# Reshaping a minibinder against a bromodomain-containing protein from Phaeomonas parva

Target sequence: MPSSKSASKSTSKSASKKRRKVTQSVSREYLAKVRAFMEEFHDHPKCATFRERVNWKKLGLDDYPEIIDTPMDLGLARRTLDECIAGVSSPPTHKQLEKALLQMAKDVQLTFQNAITYNEEGSSLHEVPAP

Starting minibinder: QVTIDEVLKEIEKFKNLSEDIKKDIKKLIKAPDNGTNAKDIWNLAEKIAEKYKETIVKIYLNGLFALLMQAAVSPGDIDPEEIKKYLELLKEYN

The site on this Phaeomonas parva protein was mostly helical. One side offered the aromatic rings of Tyr30, Phe37 and Phe41, edged by Lys33, Glu40, His44 and Lys46; the other ran from His94 past Leu101 and Ala105 to Phe112 and Ile116. The binder covered it chiefly with helices 4 and 5 and the loop between them. All structures and binding outcomes here were computed, and none was measured. Each variant was compared with its parent, the best design at that point.

## 1. A66S/Q70V/E82Q/L89E

Predicted binding by A66S/Q70V/E82Q/L89E trailed the parent's by a wide margin, and no reliable pose emerged. Binder Leu89 had rested on target Tyr30, Lys33, Val34 and Phe37, a largely greasy patch that probably suited glutamate poorly. Valine also shortened the reach of binder position 70 toward target Phe41 and Phe112, so the blame could not be assigned.

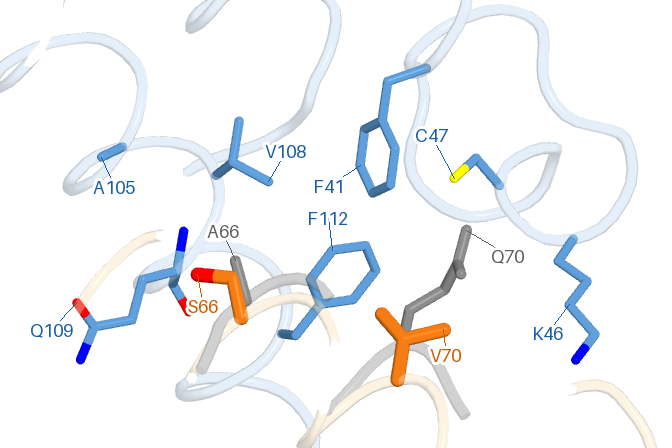
Q70V and A66S on the parent's pose near target Phe41, Val108 and Phe112, with old side chains gray, new ones orange and target residues blue. Only one of the repeated predictions is pictured each time, with dashes for its possible hydrogen bonds; a bond that most other predictions lack is treated as absent in the text.

## 2. N62L/V73E/S74W

For N62L/V73E/S74W, computed affinity fell sharply, leaving the docking uncertain. V73E put a charge where the binder had met target Phe50, Phe112 and Ile116, a plausible liability. Tryptophan removed the binder hydroxyl beside the backbone of target Lys46, and leucine replaced a polar side chain facing target Ala105 and Gln109.

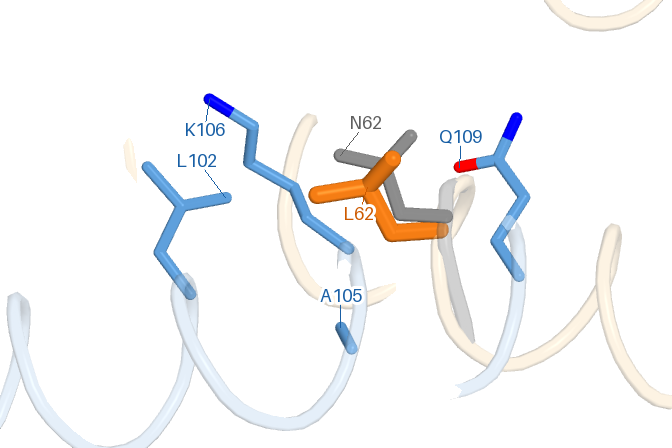
N62L on the parent's pose, with target Ala105 and Gln109.

## 3. P75M/G76Y/Y86E/L89F

Introducing P75M/G76Y/Y86E/L89F severely compromised predicted affinity, and the binder found no convincing placement. Its Tyr86 and Leu89 had both lain against target Phe37; one became charged and the other bulkier. Binder Pro75 and Gly76 had only grazed target Lys46, but proline and glycine often set a loop's shape.

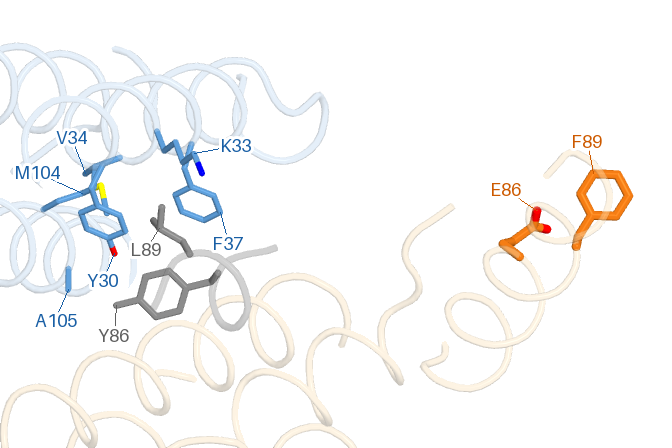
L89F and Y86E on the parent's pose, with target Tyr30, Val34 and Phe37.

## 4. F65Q/L89T

The F65Q/L89T variant was expected to bind far worse, and its pose was unresolved. Threonine is shorter and more polar than leucine, and may have underfilled the patch around target Val34 and Phe37. The binder also gave up the Phe65 ring that had leaned on target Gln109.

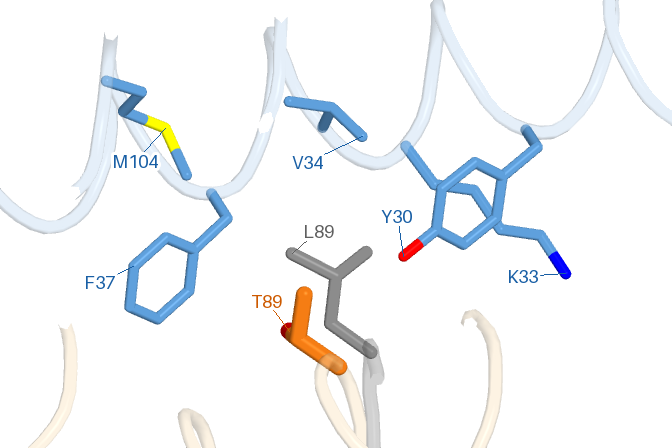
L89T on the parent's pose, with target Tyr30, Val34 and Phe37.

## 5. K39I/Y86N/L89I/L90E

Following K39I/Y86N/L89I/L90E, the modelled complex was much less stable, with no dependable geometry. Isoleucine kept binder position 89 hydrophobic, but its neighbors at 86 and 90, formerly against target Phe37 and Leu101, turned polar. That probably eroded the nonpolar face of helix 5. Binder Lys39, which had touched target Glu120, went too.

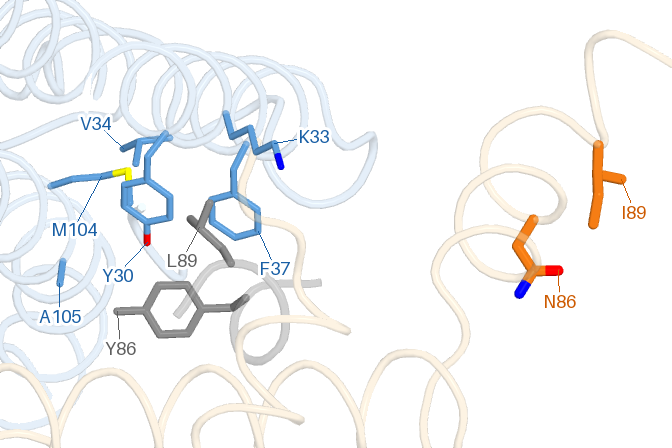
L89I and Y86N on the parent's pose, with target Val34 and Phe37.

## 6. D20E/N62Q

Predicted binding by D20E/N62Q fell far short of the parent's, and no trustworthy pose remained. Binder Asp20 had made no steady contact with the target, so suspicion fell on position 62. A longer side chain may fit poorly against target Ala105 and Gln109, consistent with N62L, although neither swap was isolated.

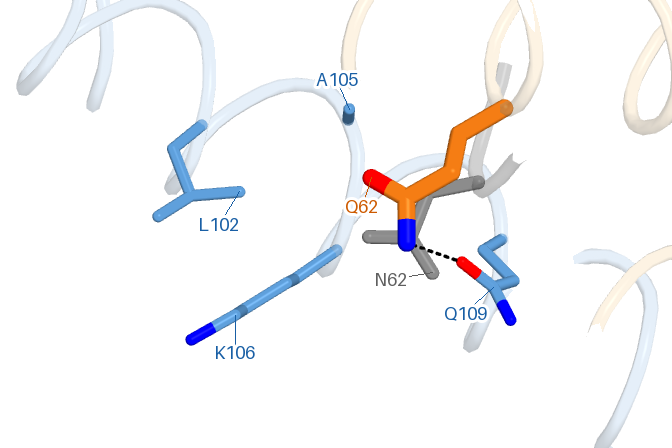
N62Q with target Ala105, Lys106 and Gln109.

## 7. A66T/E82Y/L90M

With A66T/E82Y/L90M, computed affinity diminished. Binder Thr66 kept target Val108, traded Gln109 for Phe41 and hydrogen-bonded to the Ala105 backbone. Binder Tyr82 lay on target Glu40 and His44, while Met90 still met target Leu101. However, binder Ser74 lost its hydrogen bond to the target Lys46 backbone, perhaps because the larger side chains shifted the fit.

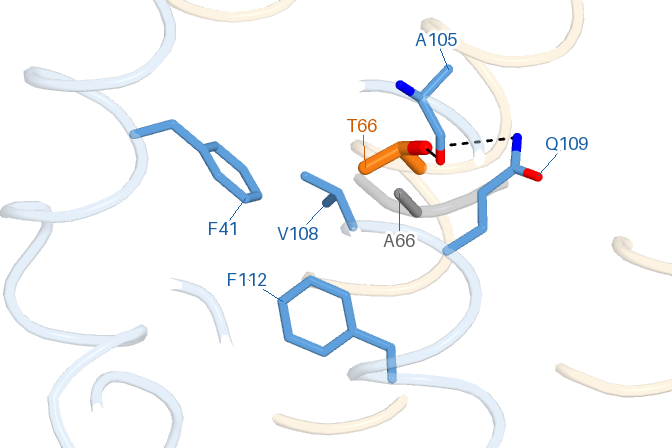
A66T with target Phe41, Ala105 and Val108.

## 8. G63E/A66T/Y93I

Introducing G63E/A66T/Y93I cut predicted affinity drastically and left the binder's position in doubt. Its Tyr93 had spanned target Tyr30, His94, Leu97, Glu98 and Leu101, coverage that isoleucine was unlikely to match. The other swaps added bulk where binder helix 4 passed target Ala105 and Val108.

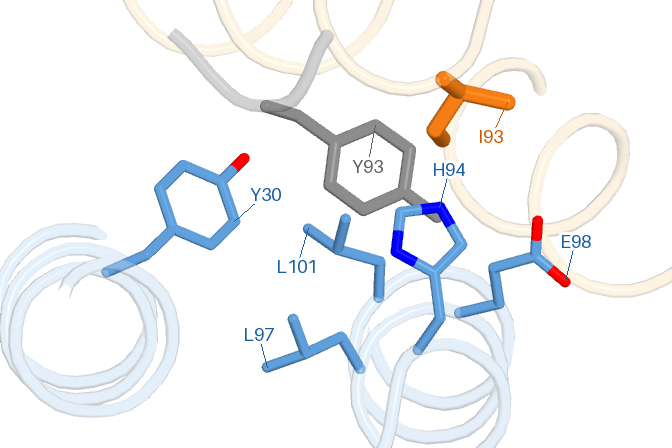
Y93I on the parent's pose, with target Tyr30, Leu97 and Leu101.

## 9. K58A/L67I

The K58A/L67I variant was expected to bind much worse, and yielded no credible pose. Binder Lys58 had only brushed target Leu102, while Leu67 had rested on target Phe41. Isoleucine's branch near the backbone may have disturbed that fit, but these contacts hardly explained so large a loss.

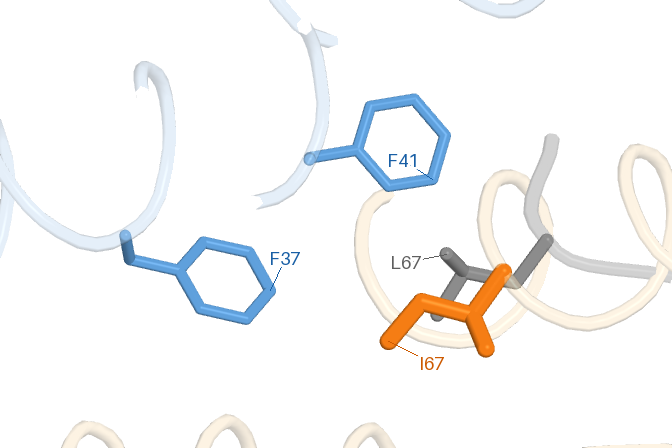
L67I with target Phe37 and Phe41.

## 10. L67A/M69A/G76Q/I78L

Following L67A/M69A/G76Q/I78L, the modelled complex was far less stable and could not be placed with confidence. The alanines stripped away binder side chains that had covered target Phe41, Phe112 and Ile116, probably costing hydrophobic burial. The loop swaps lay at the fringe of target Lys46.

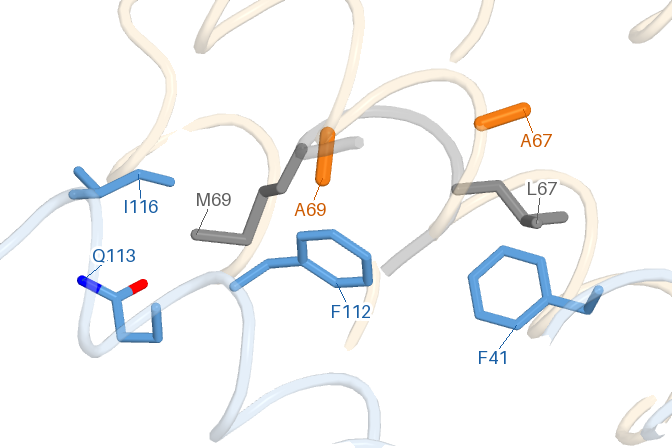
M69A and L67A with target Phe41, Phe112 and Ile116.

## 11. N62T/E82M/E92D

Predicted binding by N62T/E82M/E92D surpassed the parent's, and this variant became the new parent. Binder Glu82 had sat near the like charge of target Glu40; methionine removed that pairing and spread over target Phe37, Glu40, Phe41 and His44. Binder Thr62 kept target Ala105 and exchanged Gln109 for Lys106, while Asp92 preserved the salt bridge to target Lys33. Methionine offered the clearest rationale, though it was not tested alone, and charge removal had not rescued the E82Q or E82Y variants.

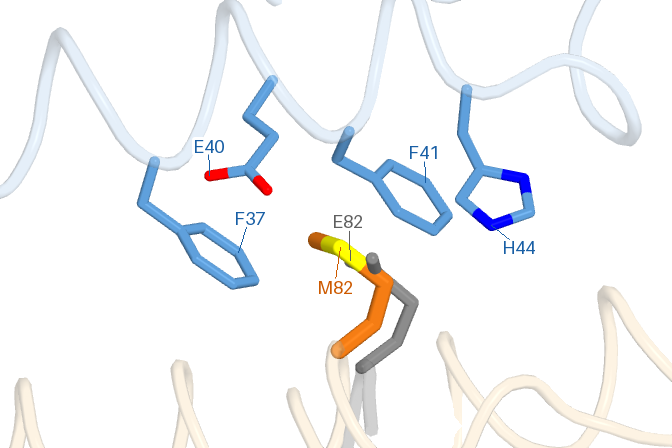
E82M with target Phe37, Glu40, Phe41 and His44.

## 12. I59T/I78V/Y86H

For I59T/I78V/Y86H, computed affinity declined. Binder Ile59 had lain across target Glu98, Leu101 and Leu102, whereas threonine held no steady contact, suggesting that those leucines favored a nonpolar partner. Binder His86 still met target Phe37, and Val78 stayed peripheral. Elsewhere, binder Met69 and Leu89 slipped off target Ile116 and Tyr30, respectively.

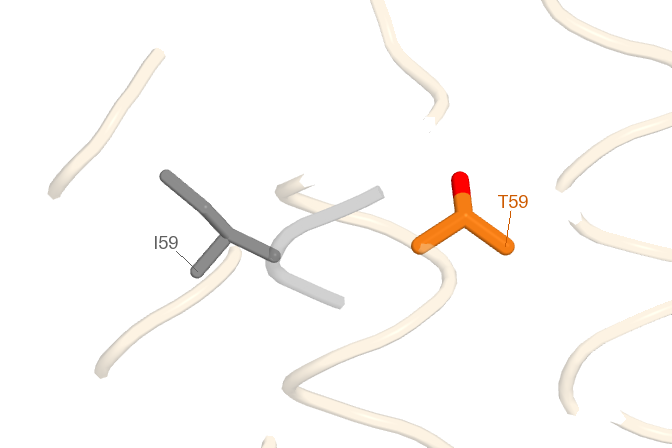
I59T, with the old binder laid onto the new pose and no target residue near enough to draw.

## 13. T62N/M69A/S74T

Introducing T62N/M69A/S74T lowered predicted affinity. Back at binder position 62, asparagine touched target Ala105 but not Lys106. Binder Ala69 retained target Phe112 while losing Gln113 and Ile116, and Thr74 lay against target Lys46 and Phe50 without serine's hydrogen bond. Each swap surrendered something, so any could have contributed.

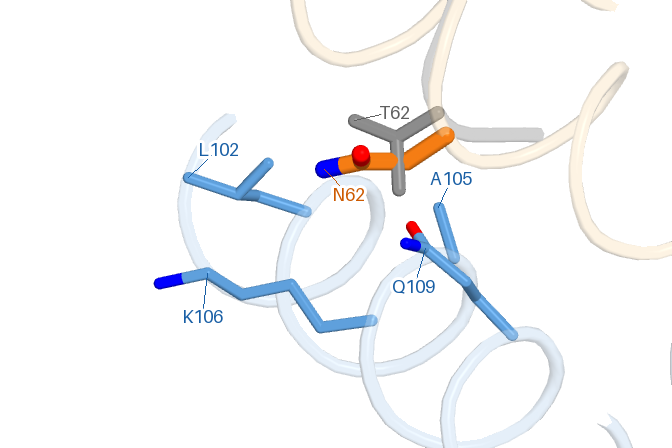
T62N with target Ala105 and Lys106.

## 14. Q70M/Y93F

The Q70M/Y93F variant was expected to bind better and was carried forward. Binder Met70 kept target Phe41, Lys46 and Phe112 and added His44 and Cys47; a flexible, nonpolar chain plausibly suited this ring-lined spot better than an amide. Binder Phe93 gave up the hydrogen bond to target Glu98 but kept the ring's packing and touched target His94. The hydroxyl thus seemed dispensable, at least alongside Met70.

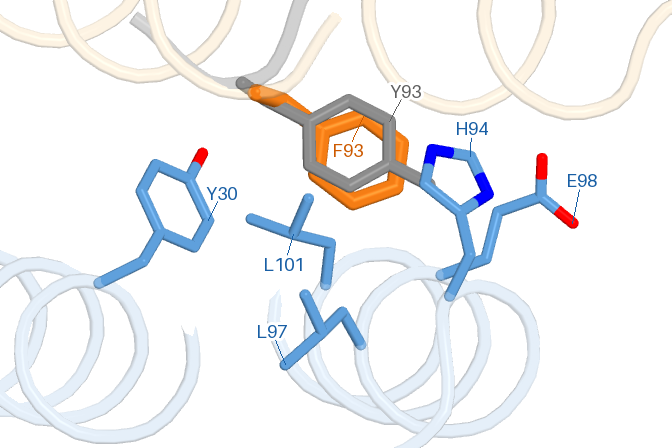
Y93F with target Tyr30, His94, Glu98 and Leu101.

## 15. T55K/I59M/M69I/M70Y

Following T55K/I59M/M69I/M70Y, the modelled complex was much less stable. This was despite a new salt bridge from binder Lys55 to target Glu98 and a hydrogen bond from Tyr70 to the target Lys46 backbone. Binder Met59 and Ile69 kept their predecessors' partners. But binder Ser74 lost its own bond to that backbone, Val73 left target Phe50 and Thr62 left target Gln109, suggesting that the rigid tyrosine might have displaced its neighbors.

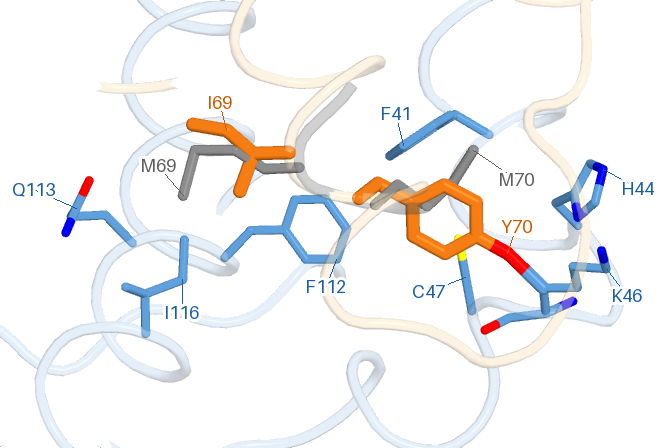
M70Y and M69I with target Phe41, Lys46, Phe112 and Ile116.

## 16. I59V/F65L/M69L/N94D

Predicted binding by I59V/F65L/M69L/N94D exceeded the parent's, so it took over as parent. Binder Val59 held target Leu101 and Leu102 while releasing Glu98, which gained a hydrogen bond to the backbone of binder Ile56. Binder Leu65 stayed on target Gln109, Leu69 kept target Ile116 and traded Phe112 for Gln113, and Asp94 made no steady contact. Trimmer hydrophobic side chains may have let helix 4 seat better, though no single swap could take the credit.

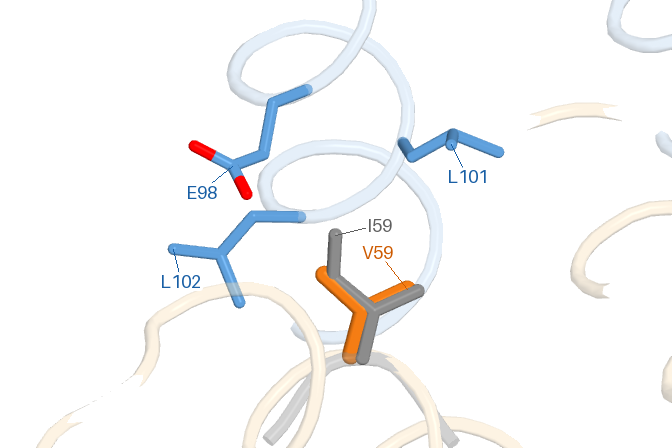
I59V with target Glu98, Leu101 and Leu102.

## 17. A66T/L67S/L69Y/L90K

With A66T/L67S/L69Y/L90K, computed affinity plunged and no firm pose survived. The binder leucines facing target Phe41 and Leu101 became polar or charged, probably a poor match for those surfaces. Binder positions 66 and 69 also grew larger opposite target Val108 and Ile116, risking crowding.

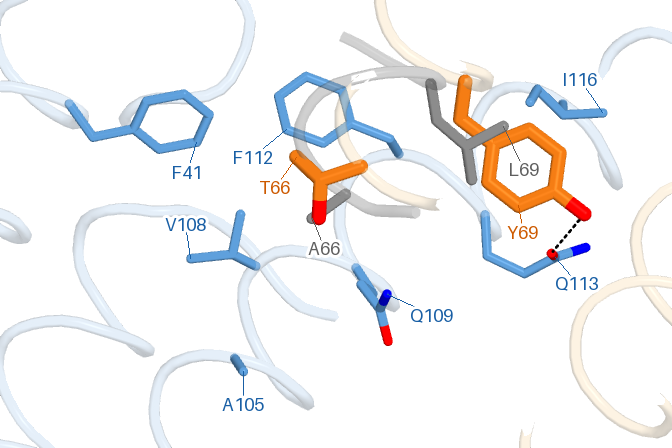
A66T and L69Y with target Val108, Gln109 and Ile116.

## 18. A38M/V59A

Introducing A38M/V59A badly compromised predicted affinity. Binder Met38 lost the contact that alanine had made with target Ile116. Binder Ala59 still touched target Leu101 and Leu102, but presumably filled the space less well. Despite some new packing along helix 4, binder Ile56 lost its backbone hydrogen bond to target Glu98, and Phe93 came off target Leu101.

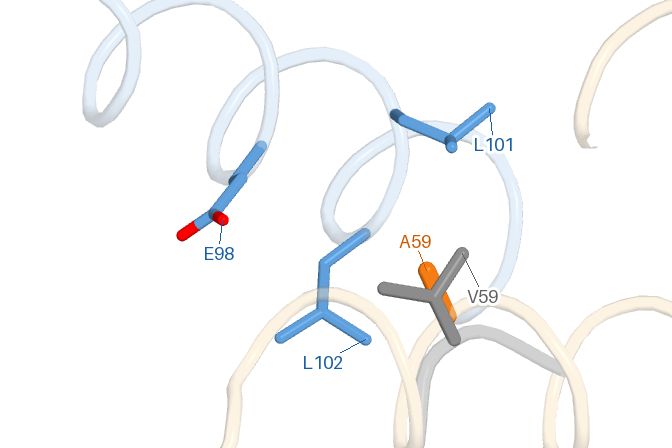
V59A with target Glu98, Leu101 and Leu102.

## 19. K58T/D79E

The K58T/D79E variant was expected to bind far worse. Binder Glu79 gained a salt bridge to target Lys46 but merely touched His44, to which aspartate had hydrogen-bonded. Binder Thr58 remained marginal, while Thr55, Leu65 and Leu90 lost target Glu98, Gln109 and Leu101, respectively. These scattered losses suggested a shifted fit, though the contacts did not reveal its cause.

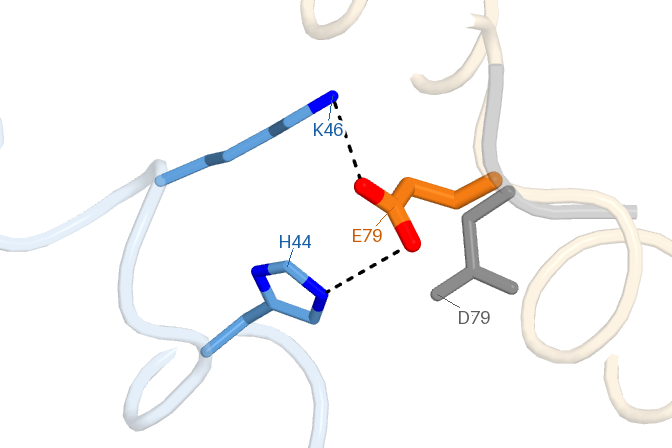
D79E with target His44 and Lys46.

## The final design and what the target wants

The best design was variant 16, which carried I59V/N62T/F65L/M69L/Q70M/E82M/E92D/Y93F/N94D relative to the start. It was predicted to bind far better than the starting binder, with a confidently modelled interface.

Final sequence: QVTIDEVLKEIEKFKNLSEDIKKDIKKLIKAPDNGTNAKDIWNLAEKIAEKYKETIVKVYLTGLLALLLMAAVSPGDIDPEMIKKYLELLKDFD

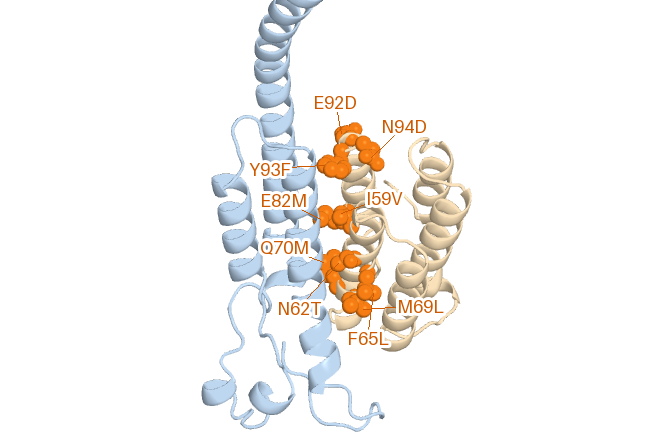
The whole final complex, with the target pale blue, the binder pale orange and side chains that differ from the start as orange spheres.

Because the swaps came in groups, the preferences at individual positions remained inferences. The predictions favored a closely fitted hydrophobic face: methionines at binder positions 70 and 82 and leucine at 67 around target Phe41, Tyr86 and Leu89 on target Phe37, and Leu90 and an aromatic ring at 93 against target Leu101. Along binder helix 4 they favored modest sizes, with valine at 59 on the target's leucines, threonine at 62 and alanine at 66 near target Ala105 and Val108, and Leu69 and Val73 toward target Ile116.

Polar side chains were favored at the rim, with binder Ser74 bonding to the target Lys46 backbone, Asp79 to target His44, and Lys85 and Asp92 pairing with target Glu40 and Lys33. The predictions argued against charges on the hydrophobic face, longer side chains at binder positions 62 and 66, any of the tried replacements for its Leu67, Tyr86 or Leu89, and new salt bridges that came at the expense of surrounding packing.